Student: The target is a bacterial PilT protein domain protein: MGSGVGPLNFILDTNAVIYLQKGLLDETLPHGRIAISMISEIELRGFPGLVTDQETRLLRFLDSIQIIGLSHDIKEEAIRLRRDHRLKLPDAIIAATAITYGAVLLSNDEHLHGVTGLNCRKLALKQ

The starting antibody Fv is: VH: EVQLQESGAELMKPGASVKISCKATGYVFTNYPMEWIKQRPGHSLEWIGEISPRKGRAYYNEKVKGKVTFTADASSNTAYMQLSSLTSEDSAVYYCARGYFPFEYWGQGTTLTVSS VL: DIELTQSPATLSVTPGDSVSLSCRASQSIDNHLHWYQQKSHESPRLLIKYANTLMSGIPSRFSGSGSGTDFTLSINSVETEDFGVYFCQQSKGTHYTFGGGTKLDIK

Folding the sequences together gives this model.
Amino acid sequence: MGSGVGPLNFILDTNAVIYLQKGLLDETLPHGRIAISMISEIELRGFPGLVTDQETRLLRFLDSIQIIGLSHDIKEEAIRLRRDHRLKLPDAIIAATAITYGAVLLSNDEHLHGVTGLNCRKLALKQ
Amino acid sequence: EVQLQESGAELMKPGASVKISCKATGYVFTNYPMEWIKQRPGHSLEWIGEISPRKGRAYYNEKVKGKVTFTADASSNTAYMQLSSLTSEDSAVYYCARGYFPFEYWGQGTTLTVSS
Amino acid sequence: DIELTQSPATLSVTPGDSVSLSCRASQSIDNHLHWYQQKSHESPRLLIKYANTLMSGIPSRFSGSGSGTDFTLSINSVETEDFGVYFCQQSKGTHYTFGGGTKLDIK
Repeated sequence: MGSGVGPLNFILDTNAVIYLQKGLLDETLPHGRIAISMISEIELRGFPGLVTDQETRLLRFLDSIQIIGLSHDIKEEAIRLRRDHRLKLPDAIIAATAITYGAVLLSNDEHLHGVTGLNCRKLALKQ
Repeated sequence: EVQLQESGAELMKPGASVKISCKATGYVFTNYPMEWIKQRPGHSLEWIGEISPRKGRAYYNEKVKGKVTFTADASSNTAYMQLSSLTSEDSAVYYCARGYFPFEYWGQGTTLTVSS
Repeated sequence: DIELTQSPATLSVTPGDSVSLSCRASQSIDNHLHWYQQKSHESPRLLIKYANTLMSGIPSRFSGSGSGTDFTLSINSVETEDFGVYFCQQSKGTHYTFGGGTKLDIK
């Protein structure tokens, strides 16, 4: 691969990471390149009930996954999404990140599945 | 197909150092931590720690503090474990395994024998 | 560290028998308990993840149950290929730990 990475294939939303950490997914992570938005890192690490063992395991996960910051292109796309789809700011930035990278957003949030230009796929959950 | 290929068996003298490698193929190396597990003859498995190849950050079991050092080379998809100041207690099979969500993929194991 | 206590240490059975292997955690690990099989001179093989999810390619005679502190691996109608050592492993804590193993032997 050129810069040591191929194209970005998937973005996990914040809840997808939570499902992953809690063992609630009924499928494995896809084999392609996977990332999260910096917004998801903030939401995960900022959770007020996070206990020490959970935080340590979360930090290990975050060290292993690509975390995408807020670029100019992501910002502009998030502005459009807030206007056109009335998304809350965290969701708008996460969706904008997926659109900007041409990646599939892995999310079970019904509001995100209706967003024009977003390729969004649900994750199978355990019963 | 995910494969983890470890380096060959080692026979070492007490006090020496050894570096065991684990070459990964079949997945994006930097998306997953690499785990290291020790198994002494007749004993259970013991988690030694993990390395996150993207940032090179290592986490160690407290019991091996000062004994092991993990590194990773993303350009060669290879993780390394160095053991120092070897004693007979270090004689074991050492496995690498791909992390997250229990250890689904394991290396074949590297047998280390420290003769005294 | 979270201790996992497996019992019995050895279980001798005849092919066709059904068996249950126990793993007990020193504190709640919710469903973060995984089961492995290790045959002589081989790497461990993941059988069951998260207490009760059977891995692809593992025969349906294997099943897992339990949550919290008490977990069971069941093998319905043991076959000759099932003999070996079975380990449980927890991933709830910051240090992953394994049980001491249960050796499944032919009687």

Where do they meet?

Tutor: Mainly along the target's helical residues L20 to K22 and D53 to S64, and loop residues including G23, G32 to I34, Q66 and K126. Antibody residues carry HC or LC, for heavy or light chain, and are numbered sequentially along each chain. All structures and outcomes here are model predictions, untested by experiment.

Student: What does LC T94V do in CDR-L3?

Tutor: It is predicted to improve binding and becomes the current lead. Valine keeps threonine's packing on target D53 and T56 and its backbone hydrogen bond to R60, so the hydroxyl seems dispensable. Elsewhere, LC Y96 gains packing on target R57, while HC S52 loses a bond to the target's S64 backbone.

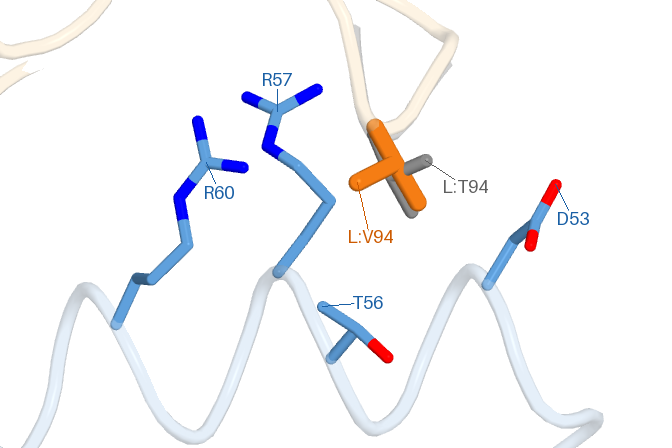
LC T94V, old side chain gray and new orange, with target D53, T56, R57 and R60 in blue. Throughout, dashed lines are the polar contacts of just the one model drawn; the discussion ignores those that don't recur across predictions.

Student: And LC K92Y, in the same loop?

Tutor: It is predicted to impair binding. Lysine only grazes target R57, whereas tyrosine's backbone hydrogen-bonds to it. But LC S91 and LC Y96 lose their contacts with that arginine, probably a poor trade.

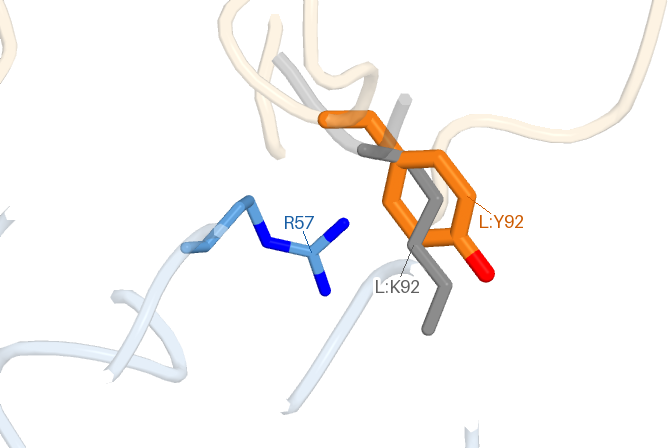
LC K92Y with target R57.

Student: What about HC F101W in CDR-H3?

Tutor: The prediction is neutral. Phenylalanine packs on target R57 in the current lead, and the larger ring also reaches Q21, without evident benefit.

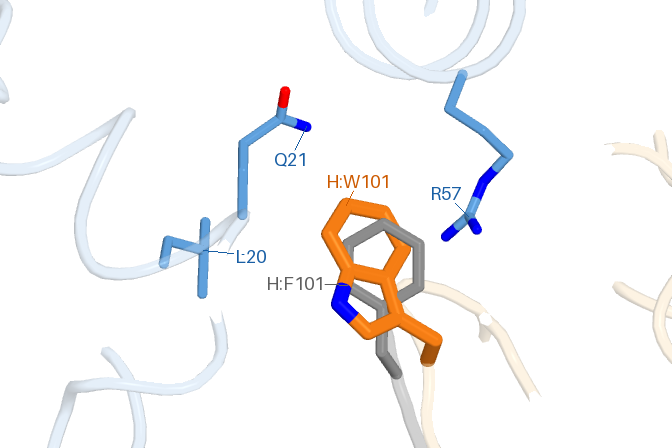
HC F101W with target L20, Q21 and R57.

Student: How does LC S91D fare in CDR-L3?

Tutor: It too is predicted to be neutral, so the current lead stays. An acid might seem suited to target R57, but aspartate simply keeps serine's backbone hydrogen bond, forming no salt bridge.

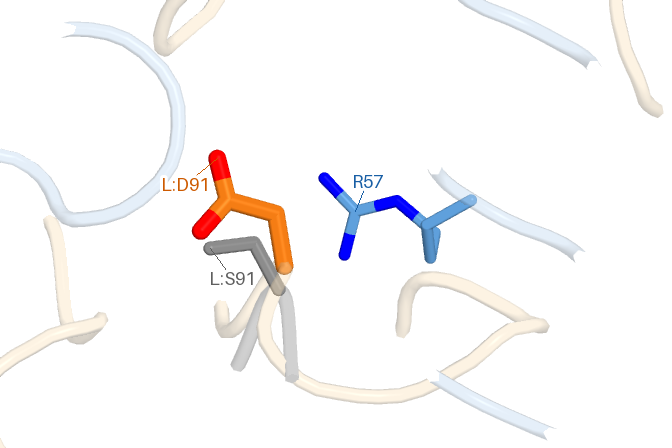
LC S91D with target R57.

Student: What happens with HC N31Q in CDR-H1?

Tutor: This design is more likely to bind, by the model, and becomes the current lead. Asparagine hydrogen-bonds to the target's G32 backbone. Glutamine keeps that bond, adds one to the I34 backbone and packs on I34, presumably because it reaches farther. HC R54 also gains packing on target S64.

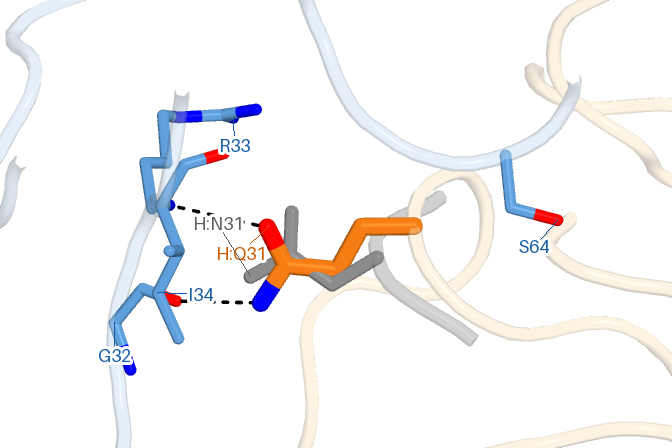
HC N31Q with target G32, R33, I34 and S64.

Student: And LC Y50S in CDR-L2?

Tutor: It is predicted to be deleterious. Tyrosine's ring lies against target G23, where the lack of a side chain allows close approach. Serine gives that up for a backbone hydrogen bond to target K126, and HC R54 loses its hold on target S64. New contacts from LC N31 to target G23 and HC Q31 to target R33 apparently don't compensate.

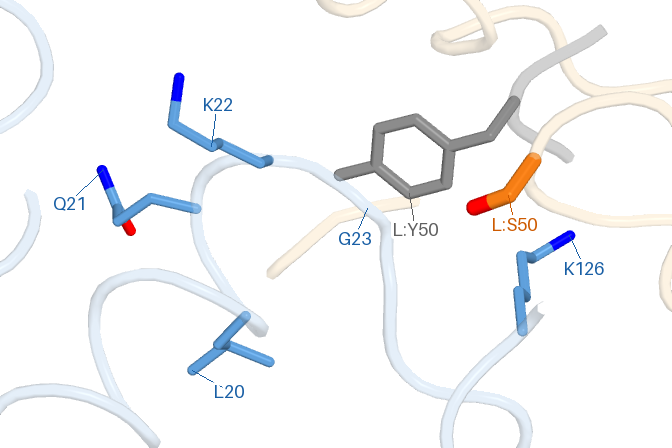
LC Y50S with target L20 to G23 and K126.

Student: What does HC S52G do in CDR-H2?

Tutor: Binding is predicted to suffer. Serine packs on target D63 and hydrogen-bonds to S64, while glycine hardly reaches S64. HC K55 also leaves target D63, suggesting that the small polar side chain helps seat this loop.

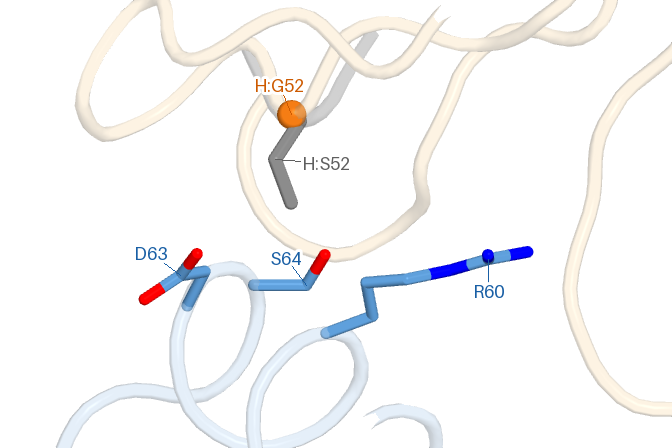
HC S52G with target R60, D63 and S64.

Student: What about HC Q31Y, back in CDR-H1?

Tutor: The design is far less likely to bind, by the model. Tyrosine packs on and hydrogen-bonds to target R33 and Q66, but abandons glutamine's backbone bonds to G32 and I34. HC R54 also loses target S64 and I65. The bulky ring probably cannot fit where the slender amide does.

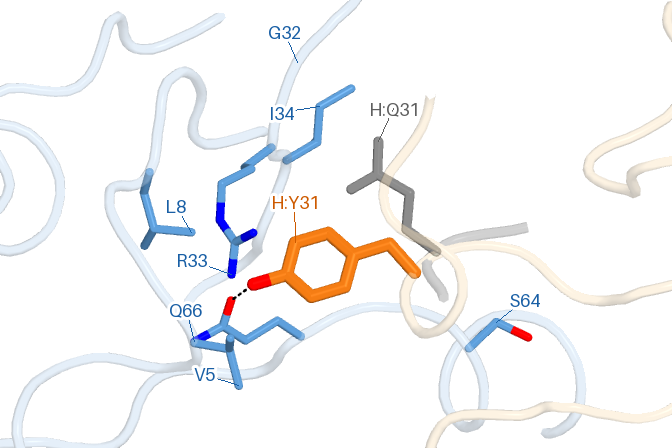
HC Q31Y with target G32, R33, I34, S64 and Q66.

Student: And HC P33I, in that loop?

Tutor: It is predicted to impair binding. Isoleucine packs on target S64, which proline only brushes, and HC F101 gains target Q21. However, HC R54 loses its packing and backbone bond at target S64, perhaps crowded out.

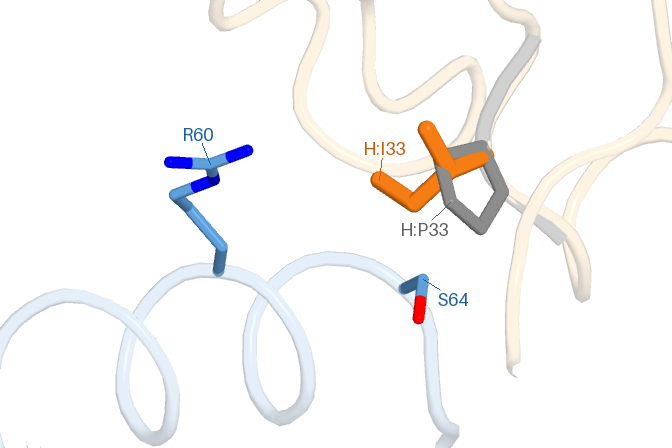
HC P33I with target R60 and S64.

Student: How does HC T30V fare, also in CDR-H1?

Tutor: It is predicted to be beneficial and becomes the current lead. Both threonine and the similarly shaped, nonpolar valine make only glancing contact with target S64, so the contacts don't explain the gain.

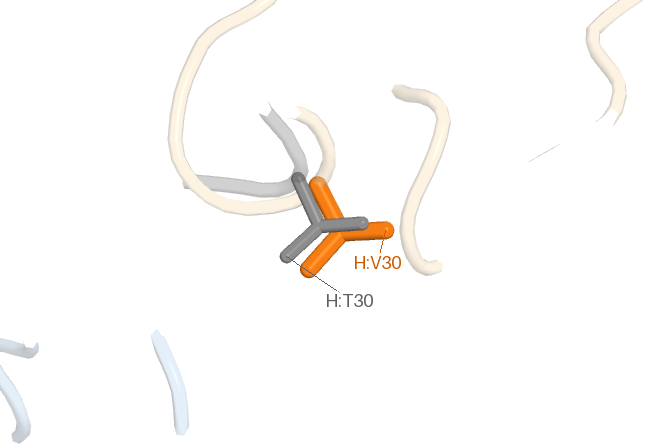
HC T30V, with no target residue close enough to be drawn.

Student: What happens with HC R54N in CDR-H2?

Tutor: The model makes this design less likely to bind. Arginine hydrogen-bonds to the target's S64 backbone and packs along S64, I65 and Q66. Asparagine bonds to the D63 backbone instead and packs only on S64, seemingly too short to cover the stretch.

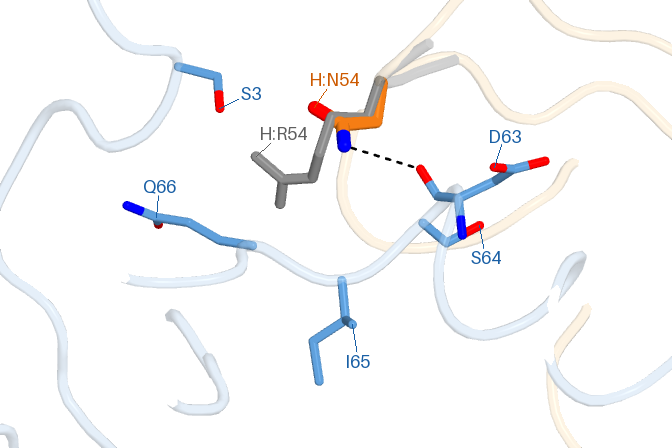
HC R54N with target D63, S64, I65 and Q66.

Student: And HC Y100H in CDR-H3?

Tutor: Predicted binding is about unchanged. Tyrosine packs on target F61 and S64, and histidine keeps only F61, so a smaller ring appears sufficient.

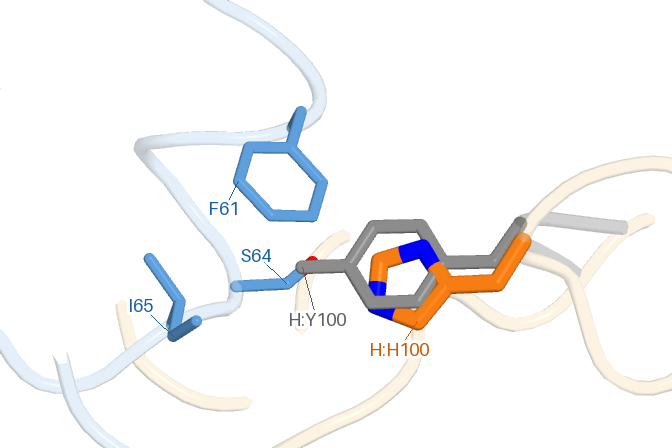
HC Y100H with target F61, S64 and I65.

Student: What about LC Y96F in CDR-L3?

Tutor: The edit is predicted to be neutral. Tyrosine just skims target R60 in the current lead, while phenylalanine packs on target R57. The hydroxyl seems to matter little.

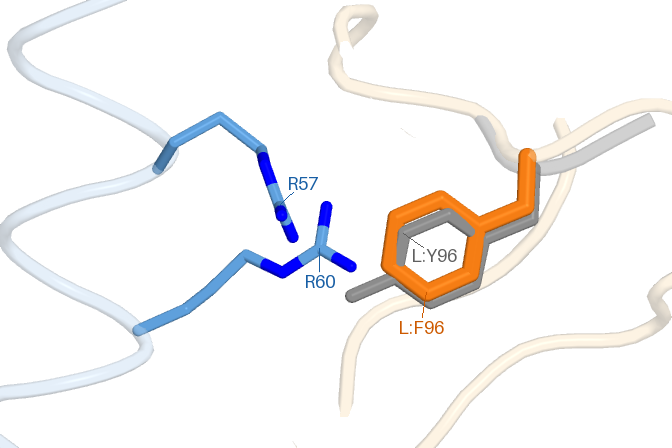
LC Y96F with target R57 and R60.

Student: What does HC F101Y do in CDR-H3?

Tutor: It makes little difference to predicted binding. In the current lead, phenylalanine now rests on target L20 and L29. Tyrosine keeps only L20, while HC V28 gains packing on target G32.

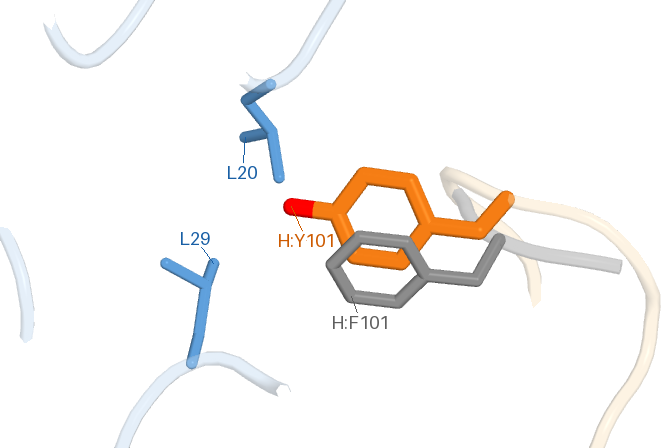
HC F101Y with target L20 and L29.

Student: And HC F101N?

Tutor: This is also predicted to be neutral, although asparagine loses both target leucines and makes no lasting contact. With tryptophan and tyrosine equally tolerated, this position probably contributes little.

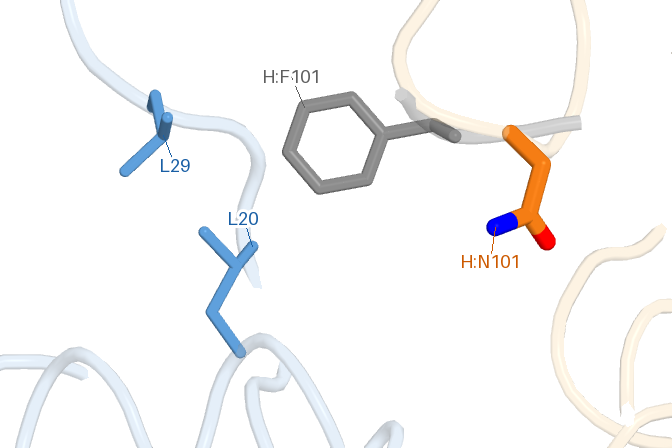
HC F101N with target L20 and L29.

Student: Which design comes out best?

Tutor: The one carrying LC T94V and HC T30V/N31Q. It is far more likely to bind than the start, by the model, and its interface is confidently predicted: VH: EVQLQESGAELMKPGASVKISCKATGYVFVQYPMEWIKQRPGHSLEWIGEISPRKGRAYYNEKVKGKVTFTADASSNTAYMQLSSLTSEDSAVYYCARGYFPFEYWGQGTTLTVSS VL: DIELTQSPATLSVTPGDSVSLSCRASQSIDNHLHWYQQKSHESPRLLIKYANTLMSGIPSRFSGSGSGTDFTLSINSVETEDFGVYFCQQSKGVHYTFGGGTKLDIK

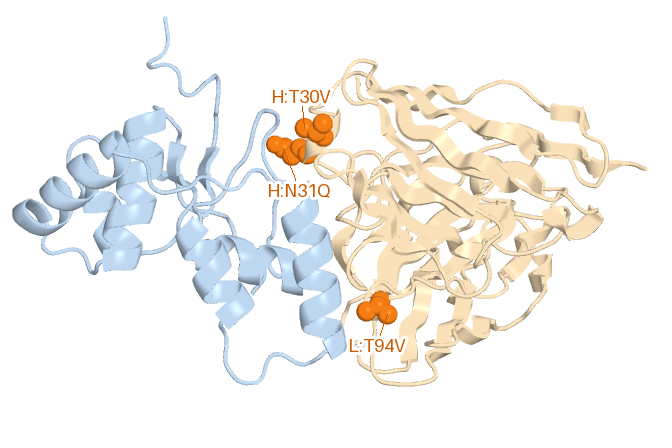
The final complex, target pale blue and binder pale orange, with side chains that differ from the start as orange spheres.

Student: What does this target want from a binder?

Tutor: The predictions favor hydrogen bonds to its backbone, supported by close packing. That means glutamine at HC 31 for target G32 and I34, and serine at HC 52 with a long arginine at HC 54 for target D63 to Q66. They also favor tyrosine at LC 50 over target G23, valine at LC 94 against target D53 and T56, and, for unclear reasons, valine at HC 30. Salt bridges from HC E50 to target R60 and HC R57 to target D63 appear in both the starting and final designs, though no trial probes them.

HC 100, HC 101, LC 91 and LC 96 tolerate the edits tried. The predictions argue against bulky replacements at HC 31, HC 33 and LC 92, and smaller side chains at HC 52, HC 54 and LC 50. Above all, avoid gaining a contact at the expense of HC R54's hold on target S64, which several unfavorable edits disturb.